# Side-chain replacements in a nanobody against a PIN domain-containing protein

An asparagine on a helix of the target, a PIN domain-containing protein, plays a double role at this site: it hydrogen-bonds to the nanobody's backbone and also supports one of its aromatic rings. Hydrophobic and acidic side chains make up most of the remaining surface. All structures and binding outcomes described here are computed, and none is measured.

Target sequence: MSEIIMDTNILCSGLYSASGASFKILEHLAAGRIRLALSTPLLFEYEDVLKRNQTKLNLLDEDIDVVLDNLCAFSRFQKVYFLWRPYLPDAKDDLVLELAVAAKVKTVVTHNLKDFVGIDKFGVEAIVPKTLLERL

Starting nanobody sequence: EVQLVESGGGLVQPGGSLTLSCAASGSSISLYDVAWYRQAPGKKRELVAGIRRTGKTGYMDSVKGRFTISRDNAKNSVYLQMNSLRAEDTAVYYCAARPKYAFLYDYWGQGTLVTVSS

Here is the predicted structure of the unmutated complex.
Amino acid sequence: MSEIIMDTNILCSGLYSASGASFKILEHLAAGRIRLALSTPLLFEYEDVLKRNQTKLNLLDEDIDVVLDNLCAFSRFQKVYFLWRPYLPDAKDDLVLELAVAAKVKTVVTHNLKDFVGIDKFGVEAIVPKTLLERL
Amino acid sequence: EVQLVESGGGLVQPGGSLTLSCAASGSSISLYDVAWYRQAPGKKRELVAGIRRTGKTGYMDSVKGRFTISRDNAKNSVYLQMNSLRAEDTAVYYCAARPKYAFLYDYWGQGTLVTVSS
């Protein structure tokens, strides 16, 4: 079973369109074909991105709770001790890299590969949803 | 595999009330979160209200205080009580169901028309 870390833009795009690769990743999570590694900071970022896009995604507050509950149910929680200085261009992406290293997960799925340039030195790769689906 | 049928729509004057029903068959509605959506002519379908399997409810700001969603698992049904109706509430109303662990609503009824007009 593949274990991944999912960037927030995958969650948002997956809920926006059921015909896209990001939604297919969500389906694989629900079916148990892949597992998500998750930290409390990343879960908070998932909540934040859903709230900021709530109208666009056509979600009630209660729907956001359901999405987050489901993600928790499909995930392995990893404690992350934030010992790192800002490394990546966007500090919010550092929490994704820190989780990958702490959880010993080698794959980050994102739509925005430029956000993760240089993470290979930590034994971590960033891939787009299509690339993950091809490996399954 | 749940099938949903909406009823109770009709013509009503502004300020009036209607109760919409969503009758489930083929499966127990107790296994599903349920929501009401609506679509006015020429507009996108929008969420109105939702009720979780636990009975917890939520409402869009445009209907909060005027609409009440409820479920009766023994009758295999979900209801939308609509009070203080306004012209902008005119739409086709759809019932939708989401099983545990689904991210989106997968099961939809055919819709019932509500017209608020003098």
């Amino acid at each position: 079973m593949s274990e991944i870390i999912m960037d927030t833009n995958i969650l948002c795009s997956g809920l926006y369109s059921a015909s896209g690769a990001s939604f297919k990743i969500l389906e694989h999570l629900a079916a148990g074909r892949i597992r998500l590694a998750l930290s409390t900071p990343l879960l908070f970022e998932y909540e934040d991105v859903l709230k900021r896009n709530q109208t666009k995604l056509n979600l009630l507050d209660e729907d956001i709770d359901v999405v987050l509950d489901n993600l928790c149910a499909f995930s392995r929680f990893q404690k992350v001790y934030f010992l790192w200085r800002p490394y990546l261009p966007d500090a919010k992406d550092d929490l994704v890299l820190e989780l990958a290293v702490a959880a010993k997960v080698k794959t980050v799925v994102t739509h925005n590969l430029k956000d993760f340039v240089g993470i290979d030195k930590f034994g971590v790769e960033a891939i787009v949803p299509k690339t993950l689906l091809e490996r399954l | 595999e749940v099938q949903l049928v909406e009823s109770g729509g009709g013509l009503v004057q502004p300020g009036g009330s209607l109760t919409l029903s969503c009758a489930a068959s083929g499966s127990s509605i107790s296994l599903y979160d349920v929501a009401w959506y609506r679509q006015a002519p020429g507009k996108k379908r929008e969420l109105v209200a939702g009720i979780r399997r636990t009975g917890k409810t939520g409402y869009m700001d445009s209907v909060k205080g005027r609409f009440t969603i409820s479920r009766d698992n023994a009758k295999n049904s979900v209801y939308l009580q609509m009070n203080s109706l306004r012209a902008e509430d005119t739409a086709v109303y759809y019932c939708a169901a989401r099983p545990k662990y689904a991210f989106l609503y997968d099961y939809w009824g055919q819709g019932t028309l509500v017209t608020v007009s003098s």

Numbering runs sequentially along each chain and follows no antibody scheme. The asparagine is target N70, and its partners are A102 and F103 in the binder's CDR3. Binder R52, K56 and R98 form salt bridges with target D69, D65 and D63, respectively, while framework residues R45, L47 and M60 meet the target loop from N58 to L60. Each candidate is made from, and compared with, the working design, meaning the best sequence up to that point.

(1) The combination of G58S, K100P and A102S appears to impair predicted binding. Beforehand, binder G58 in CDR2 grazes target L60 and E62, K100 in CDR3 has no lasting contact, and A102 makes the backbone hydrogen bond to target N70. The candidate cannot be placed reliably on the target, and no single replacement can be blamed. The starting sequence remains the working design.

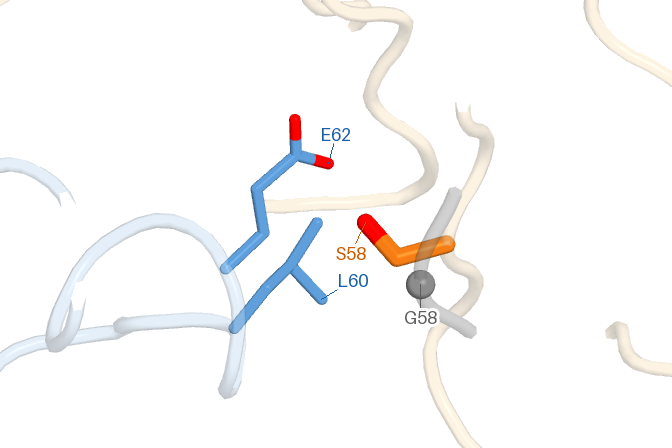
G58S is shown with the old side chain in gray, the new one in orange, and target L60 and E62 in blue. Dashes in these pictures mark polar contacts in a single prediction; only those that persist from model to model count as bonds in the text.

(2) The candidate carrying T57R is predicted to bind about as strongly as the working design. Binder T57 in CDR2 only brushes target E62. An arginine could in principle pair with that acid, but the modelled arrangement is too uncertain to show this. T57 stays.

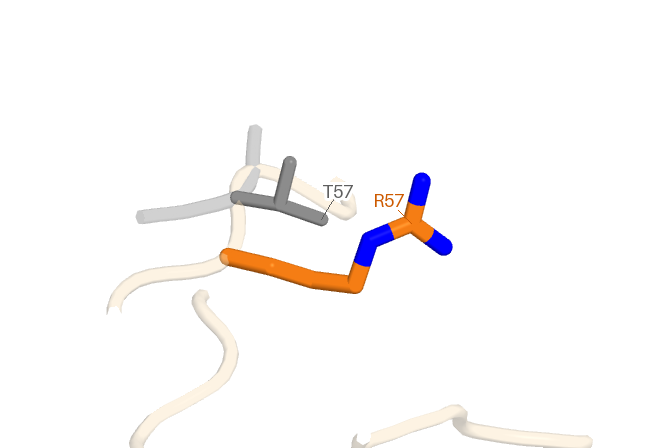
T57R is shown, with no target residue near enough to draw.

(3) With G58I installed, the nanobody is expected to be an inferior binder. Glycine lies just within reach of target L60 and E62, so a branched side chain may crowd that spot, although no dependable structure confirms it. The replacement is dropped.

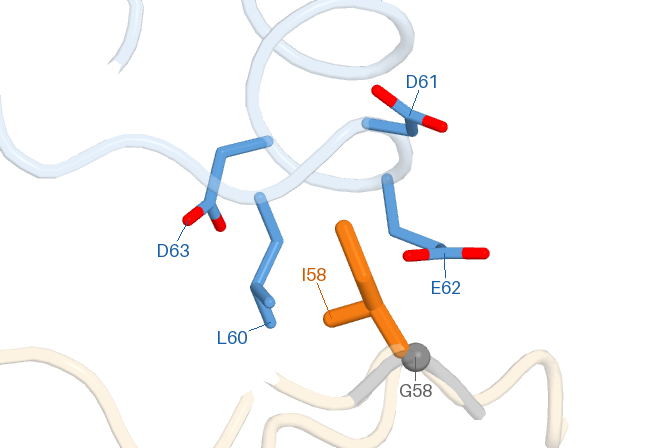
G58I is laid onto the earlier design's pose beside target L60, D61, E62 and D63.

(4) F103I appears to weaken modelled binding. The CDR3 phenylalanine sits in a largely hydrophobic pocket formed by target L15, L26, V67, N70, L71 and F74. The isoleucine's contacts are unresolved, but the result suggests that a smaller aliphatic group cannot fill the space a flat ring occupies. F103 is retained.

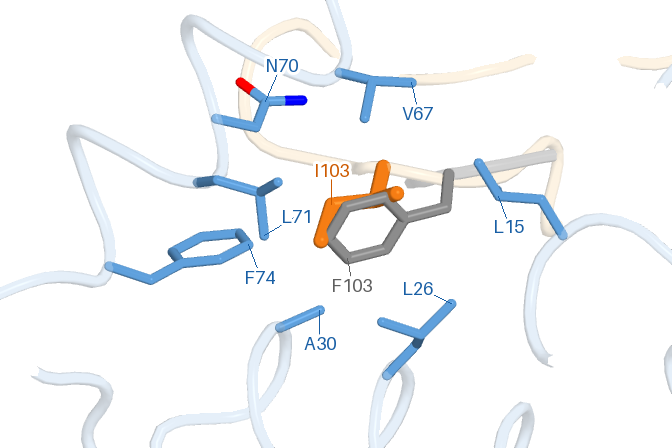
F103I is shown among target L15, L26, V67, N70, L71 and F74.

(5) The R52H candidate is predicted to bind more strongly than the working design. In CDR2, arginine rests against target E62 and V66 and forms a salt bridge with D69, whereas histidine merely skims V66. Binder M60 also loses its packing against target L60. These losses do not explain the gain. The candidate becomes the working design.

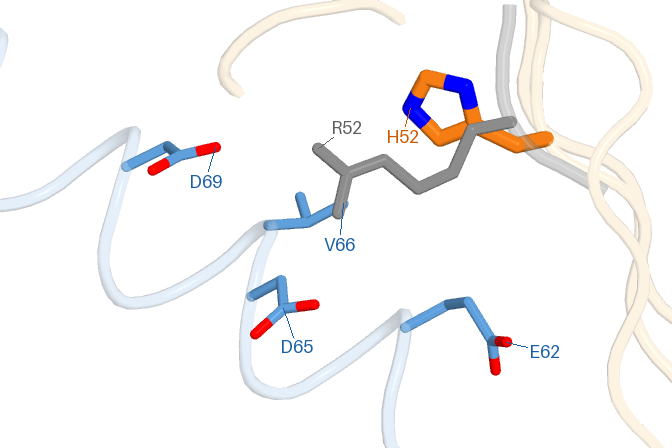
R52H is shown with target E62, D65, V66 and D69.

(6) With K56Y, G58S and L104P in place, the nanobody is expected to be a far poorer binder. In the working design, K56 leans on target E62, G58 lies near target L60 and E62, and L104 in CDR3 covers target L15, A18 and F23. Proline could shrink that hydrophobic cover and distort the loop, but the complex is poorly defined and the effects cannot be separated. None is kept.

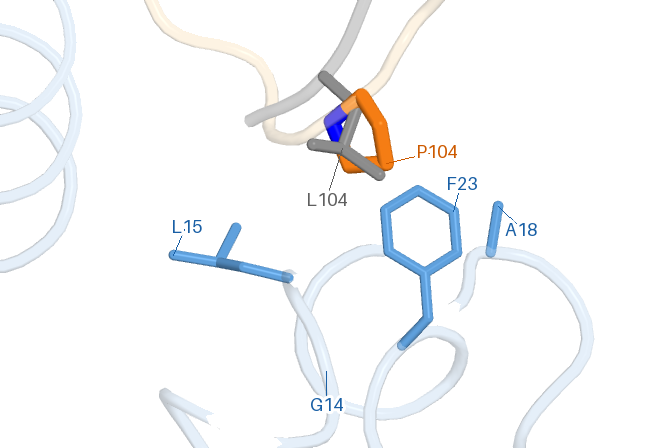
L104P is laid onto the earlier design's pose beside target G14, L15, A18 and F23.

(7) D33L appears to impair computed binding severely. Binder D33 in CDR1 makes only marginal contact with target V66, and the leucine variant has no trustworthy placement, so the contacts do not account for so large a loss. The aspartate may help organize the neighboring binder loops. It is retained.

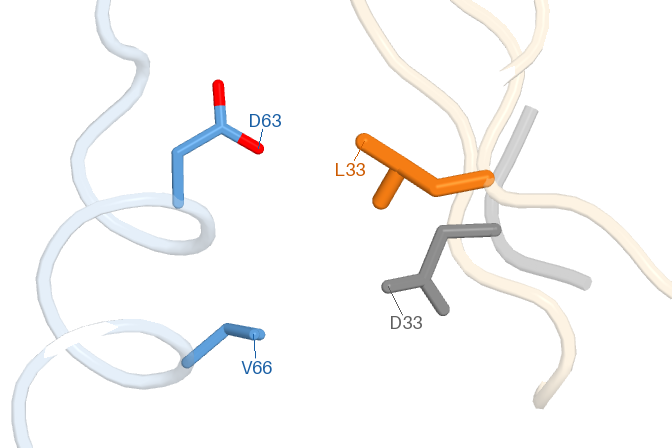
D33L is shown with target D63 and V66.

(8) Evaluated alone, G58S gives a candidate predicted to bind more weakly than the working design. Serine presses against target L60, where glycine only grazes L60 and E62. Closer contact brings no benefit, perhaps because this position needs glycine's small size or backbone freedom. G58 stays.

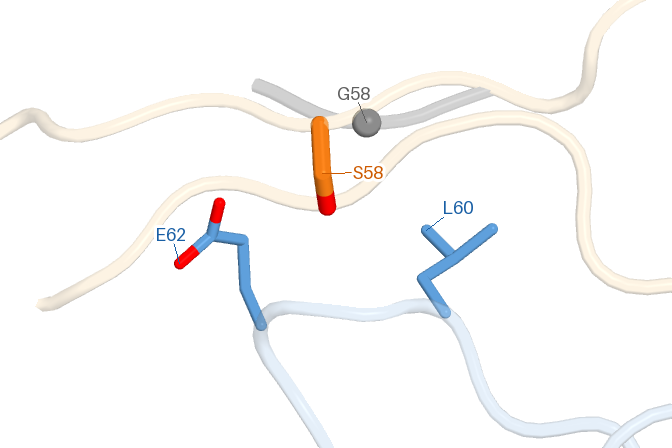
G58S is shown beside target L60 and E62.

(9) With G50F, H52L and Y101H installed, the nanobody is expected to be a markedly inferior binder. Before the change, CDR2 residues G50 and H52 lightly touch target L60 and V66, respectively, and Y101 in CDR3 lies against target F74. A ring at position 50 could crowd the target loop, but no reliable structure emerges and any of the replacements may contribute. All are discarded.

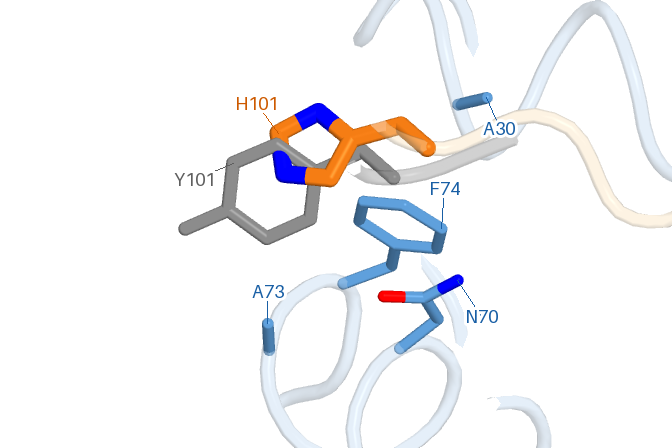
Y101H is shown with target A30, N70, A73 and F74.

(10) Together, H52R, Y101G and F103W appear to improve predicted binding. Binder R52 trades histidine's light touch on target V66 for packing against E62 and the salt bridge with D69. Binder G101 gives up tyrosine's packing on target F74 and only skirts A30, N70 and F74. Binder W103 loses target L15, keeps L26, V67, N70, L71 and F74, and adds a hydrogen bond to the L26 backbone, which an indole NH can donate and a phenyl ring cannot. Elsewhere, binder M60 regains target L60 and binder L104 loses target A18. This comparison alone cannot apportion the gain, and all three replacements enter the working design.

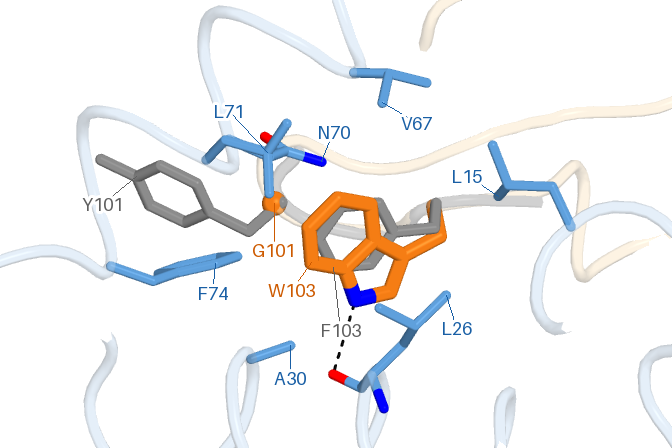
F103W and Y101G are shown with target L15, L26, A30, V67, N70, L71 and F74.

(11) The candidate combining R52V, G58N and Y105A is predicted to bind far more weakly than the working design. Valine cannot reproduce the salt bridge from binder R52 to target D69, alanine lacks the hydroxyl of Y105, a CDR3 residue that hydrogen-bonds to target D63, and asparagine adds bulk near target L60. Each is a plausible cost, though the new contacts are uncertain. The working design is unchanged.

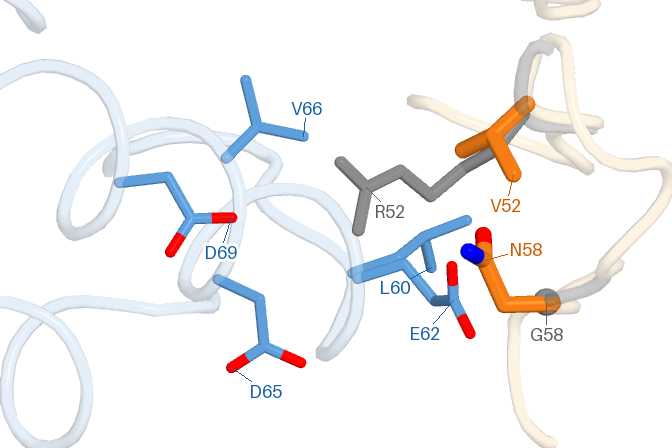
R52V and G58N are shown with target L60, E62, D65, V66 and D69.

(12) With T57A installed, the nanobody is expected to be a superior binder. Alanine, like threonine, has only glancing contact with target E62, so the interface offers no clear reason. Size alone is an unlikely explanation, since the much larger arginine is neutral in the starting sequence. T57A is carried forward.

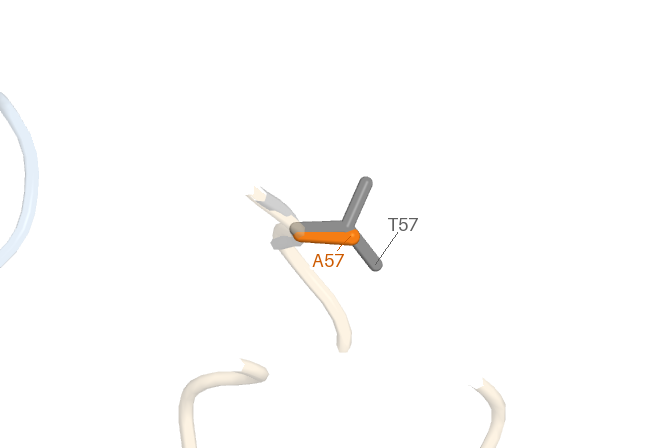
T57A is shown, with no target residue near enough to draw.

(13) The set A102S, W103F and D106G appears to reduce modelled binding. Within CDR3, S102 preserves the backbone hydrogen bond to target N70, and position 106 has no persistent target contact before or after. Phenylalanine occupies the pocket and, along with binder L104, picks up target L15, but the hydrogen bond to target L26 disappears. That loss is a possible cause, though not isolated here. The set is not adopted.

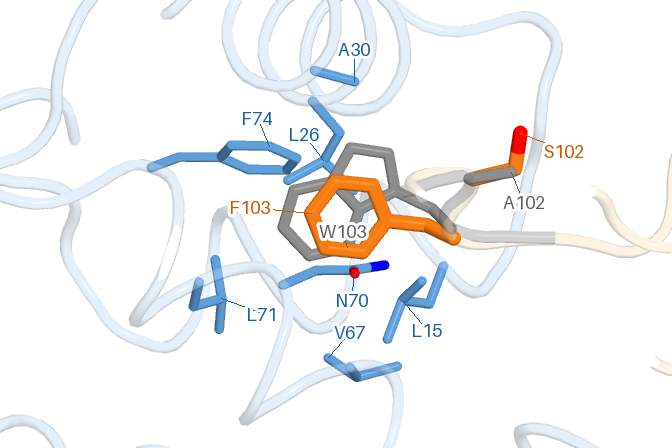
W103F and A102S are shown with target L15, L26, V67, N70, L71 and F74.

(14) The G58A candidate is predicted to bind much more weakly than the working design. The added methyl group turns glycine's faint contact with target L60 and E62 into direct packing. Since serine and isoleucine also fare poorly, the likely inference is that even a small side chain disturbs the close approach or the shape of CDR2. G58 is kept.

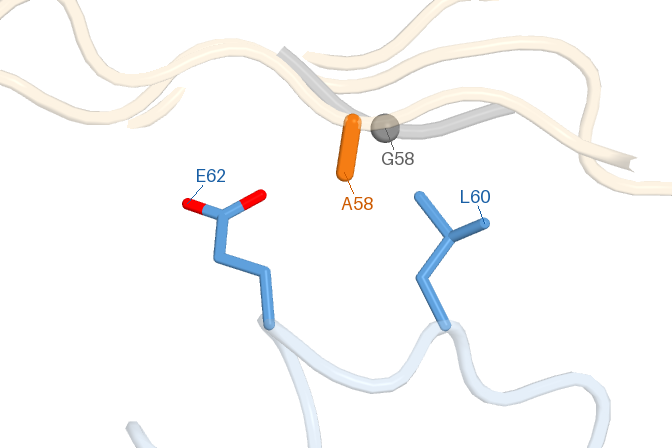
G58A is shown beside target L60 and E62.

(15) With only W103F installed, the nanobody is expected to be a poorer binder. Phenylalanine still contacts target L26, V67, N70, L71 and F74, and binder L104 gains target L15, but the hydrogen bond to the target L26 backbone is lost. This isolates an advantage for tryptophan, probably from that bond, its larger ring or both. W103 stays.

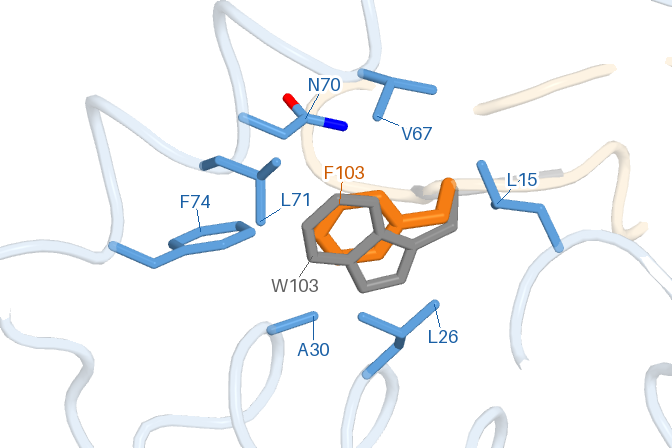
W103F is shown among target L15, L26, V67, N70, L71 and F74.

(16) G58N, G101K and Y105Q together appear to impair predicted binding greatly. They replace a glycine beside target L60 and E62, another at the edge of target A30, N70 and F74, and the tyrosine bonded to target D63. The resulting geometry is unclear. The outcome fits the sensitivity of binder position 58, although the other replacements may add to it, and none is retained.

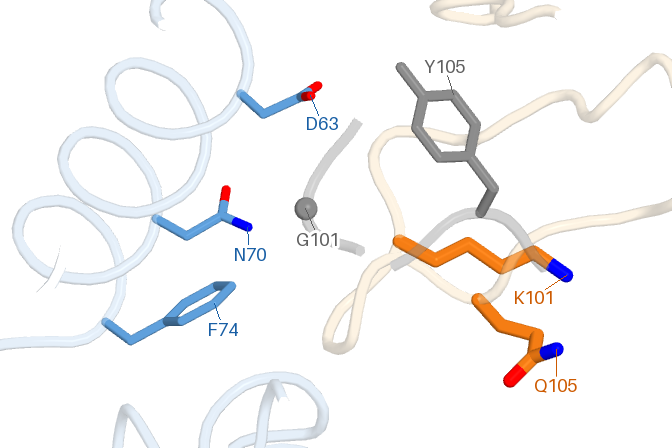
Y105Q and G101K are laid onto the earlier design's pose beside target D63, N70 and F74.

(17) The candidate with R98N, G101L and W103N is predicted to bind far more weakly than the working design. Binder R98 in CDR3 pairs with target D63 and rests on V66, G101 borders target F74, and W103 fills the hydrophobic pocket. Asparagine supplies neither the charge nor the aromatic surface, which may explain the loss, but the candidate has no well-defined placement and leucine's share is unknown. It is set aside.

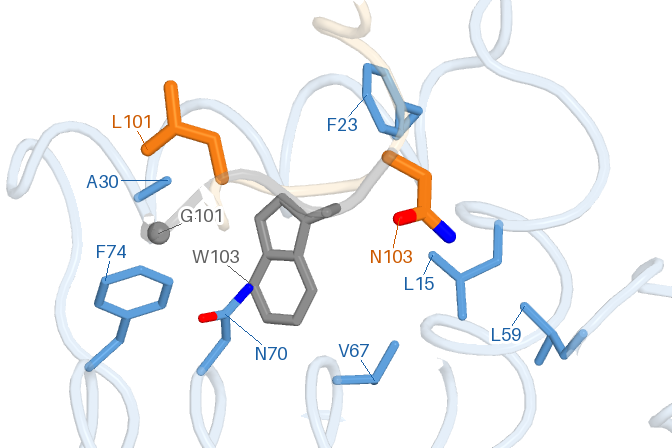
W103N and G101L are laid onto the earlier design's pose beside target L15, F23, A30, L59, V67, N70 and F74.

The best design overall is candidate 12. It differs from the start by T57A, Y101G and F103W, ranks far above it in predicted binding, and has a confidently modelled interface.

Final nanobody sequence: EVQLVESGGGLVQPGGSLTLSCAASGSSISLYDVAWYRQAPGKKRELVAGIRRTGKAGYMDSVKGRFTISRDNAKNSVYLQMNSLRAEDTAVYYCAARPKGAWLYDYWGQGTLVTVSS

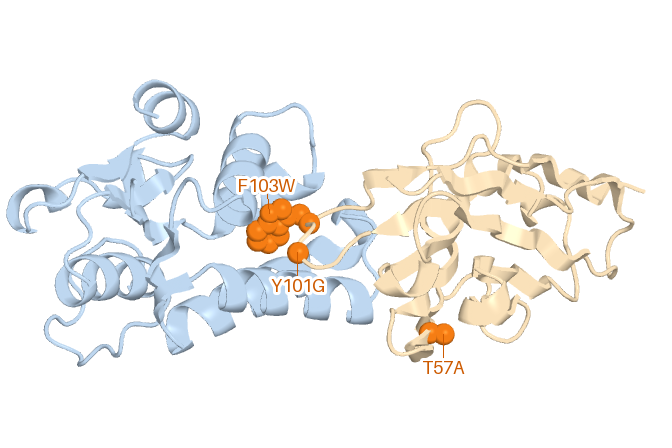
The final complex is shown with the target in pale blue, the binder in pale orange, and the side chains that differ from the start as orange spheres.

Against this target, the predictions favor a large aromatic residue at binder position 103, with tryptophan preferred to phenylalanine and phenylalanine to isoleucine. Tryptophan both fills the pocket beside target N70 and bonds to the target L26 backbone. On either side, binder A102 holds target N70 through a backbone hydrogen bond and the hydrophobic L104 covers target F23. Binder position 101 need not be aromatic, although glycine there is never tested alone.

Along the acidic helix, the favored design uses positive or hydrogen-bonding side chains: binder R98 and Y105 meet target D63, binder K56 lies against target E62, and binder R52 pairs with target D69. That last salt bridge seems dispensable, since histidine outranks arginine in the only direct comparison. Framework residues R45, L47 and M60 hold the target loop but are never varied.

The predictions also favor alanine at binder position 57, glycine at 58 and aspartate over leucine at 33, despite their slight contacts. The changes they most clearly advise against are adding a side chain at 58, placing leucine at 33 and shrinking or removing the ring at 103.